A loop rich in glycine and proline offers an antibody few side chains to grip, so recognition must draw on backbone hydrogen bonds and close packing. This site on cytochrome c551 from Alicyclobacillus posed that problem, with such a loop running between two helices. Every binding outcome here was predicted from a computed model of the complex, and nothing was measured.

Target: MGVGRGLRAGLLLWGTAAGFALCTGCGTQPGAGITNADRSGRFAEAVQLYQNGCNSCHGNDLEGGVGPSLAHVGSKLSEAEIARRIAEGGGPMPAYGPGGQAILSPSQINLLAAWLATKK

Starting antibody Fv: VH: QVHLVQSGSELKKPGASVKVSCKASGYTFSVYSIKWVRQAPGQGLEWMGWINTKTREPAYAQGFTGRFVFSLDTSVDTAFLEISSLKTEDTGIYYCATVQVKPPKSPGGEVTPISVWGRGTLVTVSS VL: QSVLTQPPSASGTPGQSVNISCSGSSSNIGYAKVYWYQQLPGTAPKLLIYRNSNRQSGVPDRFSGSKSDTSASLAISGLRSEDEADYYCATLDTDKLTQLFGGGTKLTVL

Predicted complex (target, then binder):
Amino acid sequence: MGVGRGLRAGLLLWGTAAGFALCTGCGTQPGAGITNADRSGRFAEAVQLYQNGCNSCHGNDLEGGVGPSLAHVGSKLSEAEIARRIAEGGGPMPAYGPGGQAILSPSQINLLAAWLATKK
Amino acid sequence: QVHLVQSGSELKKPGASVKVSCKASGYTFSVYSIKWVRQAPGQGLEWMGWINTKTREPAYAQGFTGRFVFSLDTSVDTAFLEISSLKTEDTGIYYCATVQVKPPKSPGGEVTPISVWGRGTLVTVSS
Amino acid sequence: QSVLTQPPSASGTPGQSVNISCSGSSSNIGYAKVYWYQQLPGTAPKLLIYRNSNRQSGVPDRFSGSKSDTSASLAISGLRSEDEADYYCATLDTDKLTQLFGGGTKLTVL
């Protein structure tokens, strides 16, 4: 910019929100995965459980990573099938239920599955 | 090396209580739950449930929601099973166990469980 | 209720093969993975097979697991006297999200 108008610009810094722009490519996408309704409604605990460990493989917003995307898992699997997958794992996914590591209770598994089943 | 060391045999009368211990070593105690399994004399294995060693929340199998209590002392990496109002049918060996995982050798490969059991604690309840 | 049924006993002679069956239902073996445990006399159970057919580290390849429909099988080939033990199948009850054990099979090597 060759124009010295007030702050513009910049600016400032802003580096163009450049720092902000640099962060938008990873984990900041709204909408398609985890919604504000999910965080504040009956699935709030499921979102917290997900963010405590599941997101390292399935992404901060259900988008996938080392593990598959869960953004549409409710279209692929029934709620019961999702619960079974969490309890038993498969391949690189650990078993979180009683036959495996036993770190999620039946009620926690069912809540996660009910929430994820909404993702179509 | 992961070990679960259980307390010694107990001889009790009906109506008493017993507290069996299971001391863990060789890993971070809060990462993996402790499971409990009963084996009556000459009988098979019976799932009792588990306790989450991080949250302290127990999960009991059907039939074990009354006189059976799972607890922890995380200062010494120890899980406990307490049985109150002992009955003669409580006689048996009580095992603690944990299941850990090894990561896959290659991306997309199978996780391998590491199943570790205590040696068991014999509880004998007789008049 | 969900029950895993095993024959109470099985036998074979050294060098032969034996299969130990485990019968369940659609709500357990039909949907869930099967695990097998060996319990030598006077010892704690040891995991042999996980997720239907995978051998645990240190388990000889003469032990194998399979499942079909609502049943599972543990096959032991080349029987040895040290295989004399109790064998348990286990799986998830998918309705209650709890662990089930079979009643156990006492294997005698004659």

HC and LC mark the antibody's heavy and light chains, each numbered sequentially. Residues without a chain label belong to the target.

## Candidate 1

HC W50→L + HC G108→I + HC G109→F + LC L97→F altered the starting design, which served as the first lead. The tryptophan had packed against A102, L104 and S105, the leucine against P106 and I109, and both glycines had grazed P92. Predicted affinity fell sharply. No reliable pose emerged, perhaps because of lost aromatic surface or added bulk.

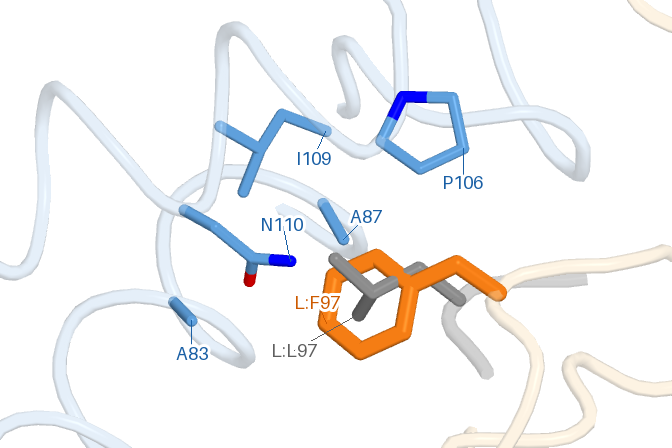
LC L97→F near P106 and I109, with the old side chain gray, the new one orange and target residues blue. These views use one predicted model apiece and draw its polar contacts as dashes; only those that persist from model to model count as bonds in the text.

## Candidate 2

In HC T53→V + LC T94→V + LC Q99→Y, the first residue had lacked steady contact, the second had rested on R84, and the third had hydrogen-bonded to the G99 backbone. The candidate was predicted to bind far worse. Its placement was uncertain, leaving no contacts to explain why.

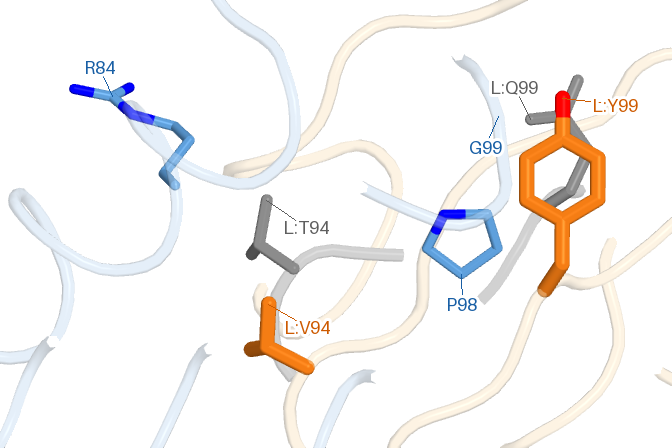
LC Q99→Y + LC T94→V beside R84, P98 and G99.

## Candidate 3

Next came HC Y32→D + HC N52→Y + LC L92→M + LC T98→Q. The old side chains had, respectively, packed on Q101, bonded to the I103 backbone, lain against E88 and P98, and brushed P98. Predicted affinity dropped steeply, and the model settled on no convincing pose. A tyrosine may have been too large for the asparagine's place, though no replacement was tested alone.

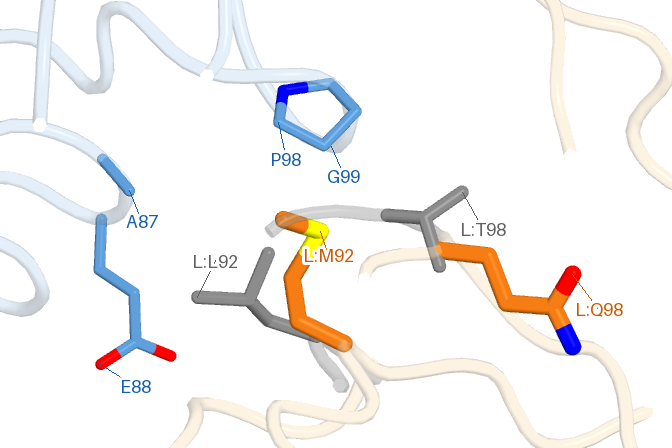
LC L92→M + LC T98→Q, overlaid on the earlier pose near E88 and P98.

## Candidate 4

HC T53→V + HC P103→F + LC G30→K changed residues that had no steady target contact. Predicted affinity rose greatly, and this became the current lead. Only the phenylalanine engaged the target, packing on P94. Aromatic faces pair well with proline rings, so that contact plausibly helped, although indirect effects of the other replacements remained possible.

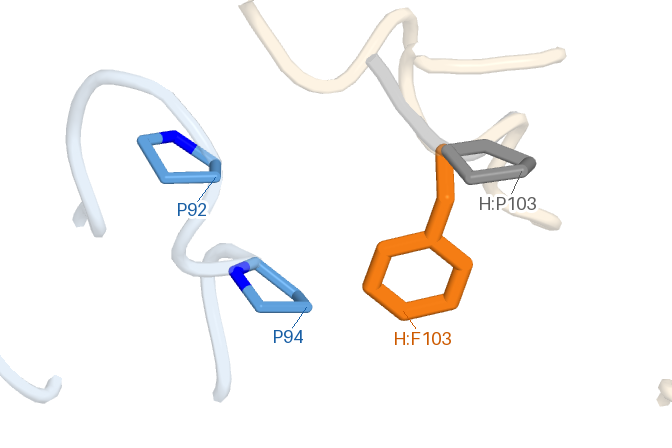
HC P103→F near P92 and P94, with the old binder overlaid on the new pose.

## Candidate 5

The lead then received HC Y32→N + HC V53→Q + HC E110→L + LC R51→I. The tyrosine had contacted Q101 and I103, the valine nothing steadily, and the glutamate G91 only lightly. The arginine had packed on G90 and hydrogen-bonded to the backbone of E88, G91 and M93.

This candidate was predicted to bind worse. The pose shifted: the leucine packed on G91, but the asparagine merely skimmed Q101, and neither isoleucine nor glutamine made steady contact. Losing the arginine probably mattered, since a hydrocarbon side chain cannot donate hydrogen bonds to carbonyls.

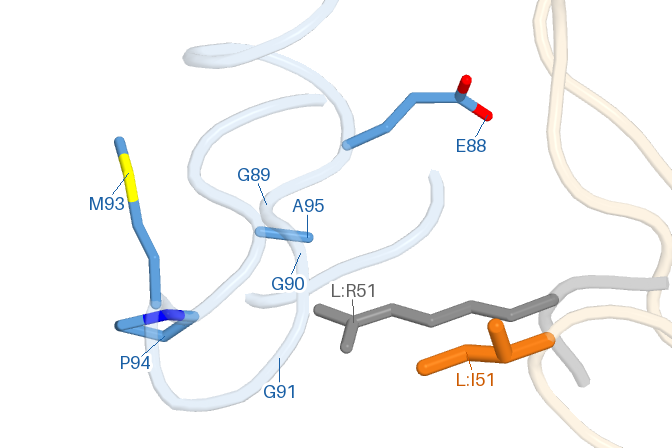
LC R51→I beside E88, G90, G91 and M93.

## Candidate 6

HC Y32→F + HC V53→P + HC R56→Y + HC G109→A replaced the tyrosine on Q101 and I103, two residues without steady contacts, and a glycine grazing G91 and P92. A large fall in predicted affinity followed. The phenylalanine kept only Q101. HC S33 gained a backbone bond to Q101, but packing was lost between HC W47 and P98, HC W50 and S105, and LC R51 and G90. Such scattered losses suggested a subtly reseated interface.

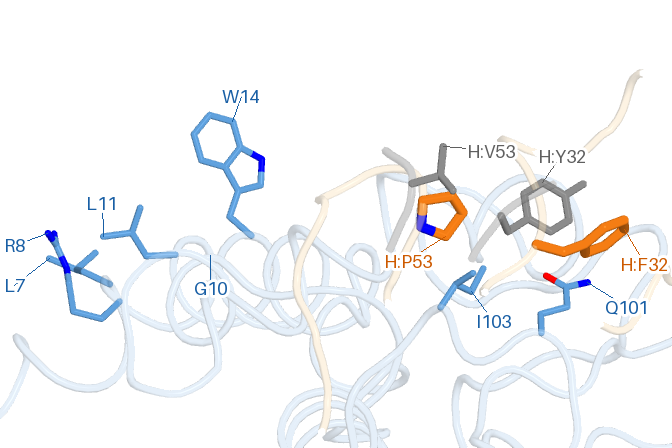
HC Y32→F + HC V53→P, with target residues including Q101 and I103.

## Candidate 7

HC K35→Y + HC E110→I + LC R51→L + LC Q99→M included a lysine that had bonded to the P98 and G100 backbone and touched A102. The arginine had held the E88–M93 stretch, the glutamate had brushed G91, and the glutamine now packed on P98. Binding was predicted to be much worse, with no dependable pose. Removing both cationic donors likely left the loop's carbonyls without partners.

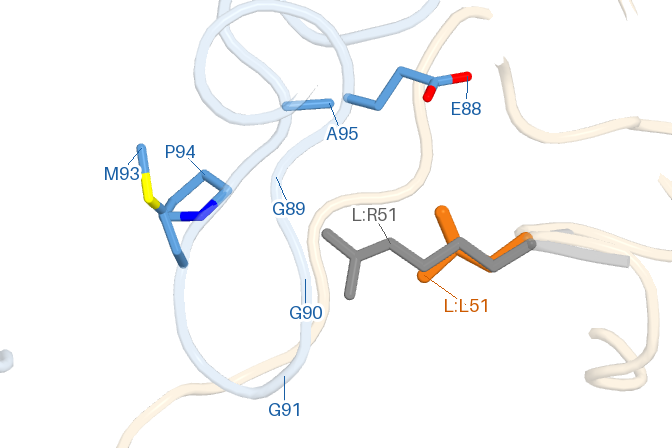
LC R51→L, overlaid on the earlier pose near E88, G91 and M93.

## Candidate 8

With HC F29→L + HC Y32→L + HC N52→P, the phenylalanine had made no steady contact, the tyrosine had covered Q101 and I103, and the asparagine had bonded to the I103 backbone. Predicted affinity held about level, and the lead stayed. The latter two replacements both packed on I103, while LC R51 lost its hold on E88, G90 and G91. Nonpolar packing may have offset the missing hydrogen bonds.

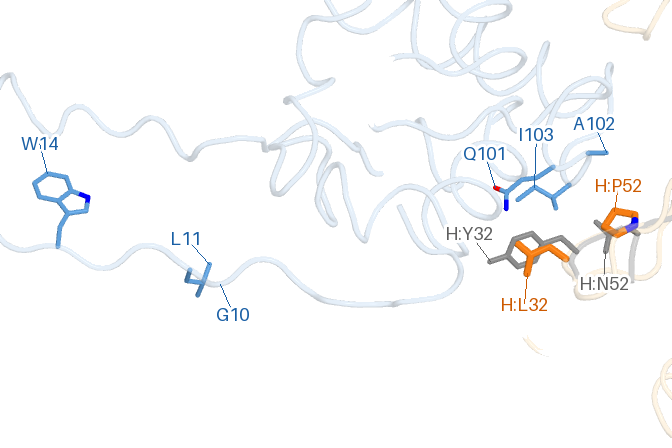
HC Y32→L + HC N52→P near Q101, A102 and I103.

## Candidate 9

Among the positions in HC V53→I + HC Q100→L + LC Y31→W, only the tyrosine had steadily touched the target, at R84. Predicted affinity was essentially unchanged, so none was kept. Tryptophan also packed on R84 and the others stayed clear, suggesting that a larger ring added little.

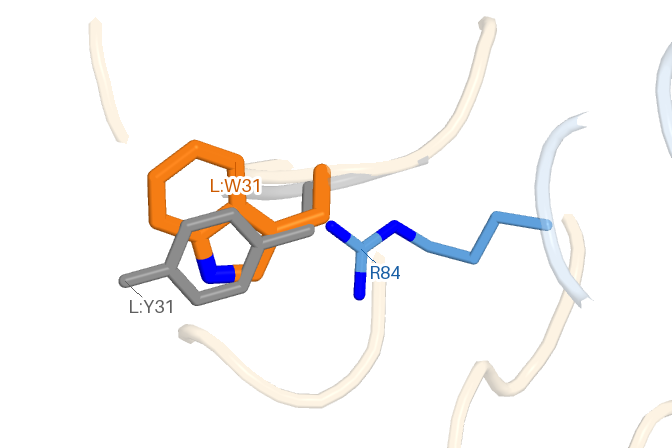
LC Y31→W beside R84.

## Candidate 10

HC W50→F + LC Q56→P + LC T94→V + LC Q99→Y followed. The tryptophan had packed on P98, A102, S105 and P106 and bonded to the A102 backbone. LC Q56 had no steady partner, LC T94 lay on R84, and LC Q99 on P98. The candidate was predicted to bind better and became the current lead.

The phenylalanine lay along A102 through S105, the valine retained R84, and the tyrosine covered P98 and G99. HC A59 reached S105 and HC V111 reached M93, while HC S33 stopped packing on A102. Closer fit may have outweighed the lost hydrogen bond. The valine and tyrosine had also appeared in candidate 2, so their effect apparently depended on the surrounding sequence.

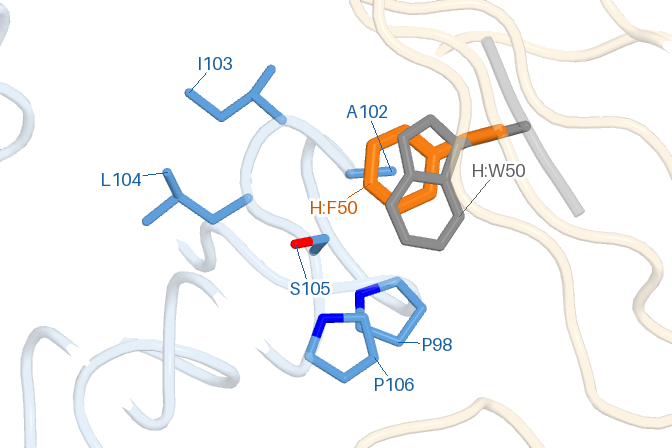
HC W50→F beside P98 and A102 through P106.

## Candidate 11

LC A32→M + LC Y35→P + LC L97→Y replaced residues that had brushed E88, brushed G99, and packed on P106 and I109, respectively. Predicted affinity fell heavily, and no credible pose remained. The tyrosine may have crowded the helix, or the proline distorted the antibody's backbone.

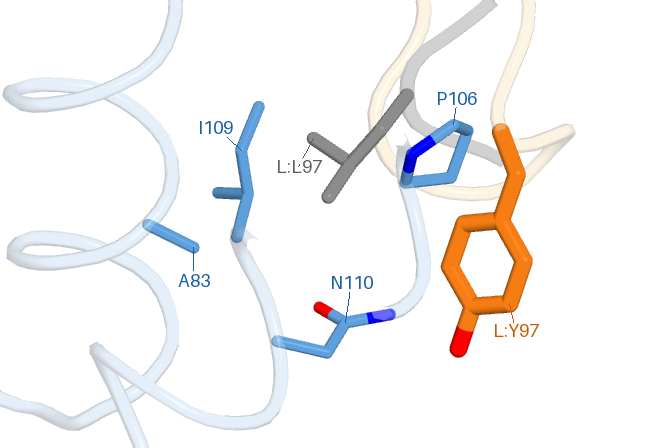
LC L97→Y, overlaid on the earlier pose near P106 and I109.

## Candidate 12

HC K35→E + HC P107→S + LC A32→G + LC L97→Y changed the lysine bonded to P98 and G100, light contacts with P92 and E88, and the leucine on P106 and I109. The prediction was for far worse binding, without a trustworthy pose. Glutamate would be expected to repel the carbonyls that lysine had bound, and an aromatic ring again occupied the leucine's place.

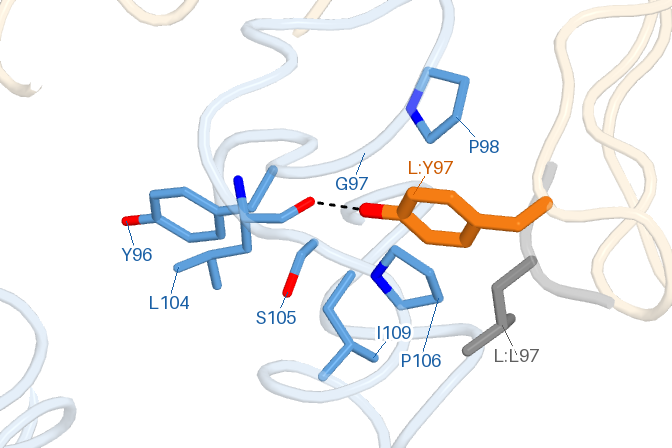
LC L97→Y near P98, P106 and I109.

## Candidate 13

In HC S33→I + HC E57→L + LC Y99→F, the serine had bonded to the Q101 and A102 backbone, the glutamate had grazed Q108, and the tyrosine had covered P98 and G99. Predicted affinity plunged. The complex could not be placed with confidence, possibly because branched isoleucine lacked both serine's hydroxyl and its compactness.

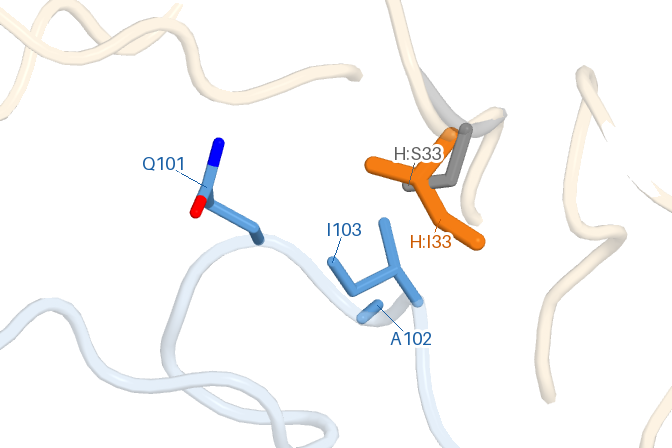
HC S33→I, overlaid on the earlier pose near Q101 and A102.

## Candidate 14

HC F50→W + HC V111→I + LC A32→G + LC Y99→M altered, in order, contacts with A102 through S105, G91 through P94, E88, and P98 and G99. The candidate was predicted to bind worse. Tryptophan regained the A102 bond and P106 but gave up I103 and L104, while the other replacements kept their partners. HC S33 traded its Q101 bond for packing on A102, HC A59 left S105, and LC Y35 packed on G99. This partial reversal of candidate 10 hinted that the smaller ring fitted better.

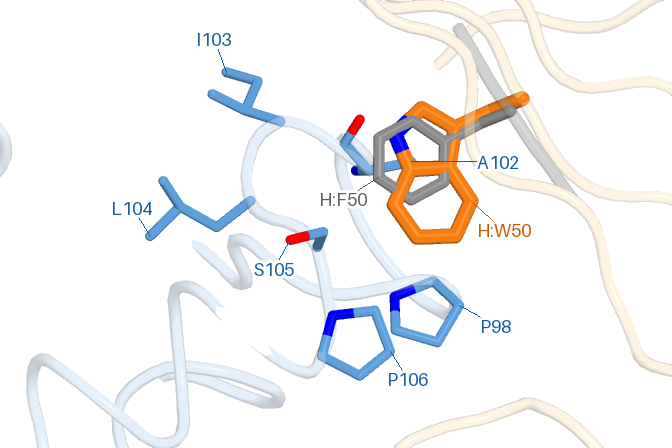
HC F50→W beside P98 and A102 through P106.

## The resulting design

Candidate 10 was best overall, predicted to bind far better than the start, with a confidently modelled interface. It carried HC W50→F + HC T53→V + HC P103→F + LC G30→K + LC Q56→P + LC T94→V + LC Q99→Y.

Final sequence: VH: QVHLVQSGSELKKPGASVKVSCKASGYTFSVYSIKWVRQAPGQGLEWMGFINVKTREPAYAQGFTGRFVFSLDTSVDTAFLEISSLKTEDTGIYYCATVQVKFPKSPGGEVTPISVWGRGTLVTVSS VL: QSVLTQPPSASGTPGQSVNISCSGSSSNIKYAKVYWYQQLPGTAPKLLIYRNSNRPSGVPDRFSGSKSDTSASLAISGLRSEDEADYYCATLDVDKLTYLFGGGTKLTVL

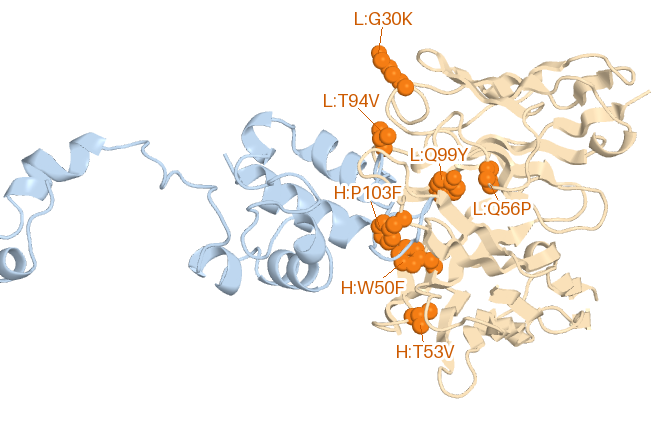
The final complex, with the target pale blue, the binder pale orange and side chains that differ from the start as orange spheres.

The predictions favored hydrogen-bond donors facing the target's backbone: LC R51 for E88, G91 and M93, HC K35 for P98 and G100, and a small HC S33 for Q101 and A102. Around them, they favored aromatic packing by HC F103 on P94, LC Y99 on P98 and G99, and HC F50 along A102 through S105, with aliphatic LC L97 against P106 and I109. Either tyrosine or tryptophan at LC 31 suited R84.

They disfavored hydrophobic or acidic substitutes for those donors, and aromatic bulk at LC 97. Because replacements always came in groups, each preference remained an inference.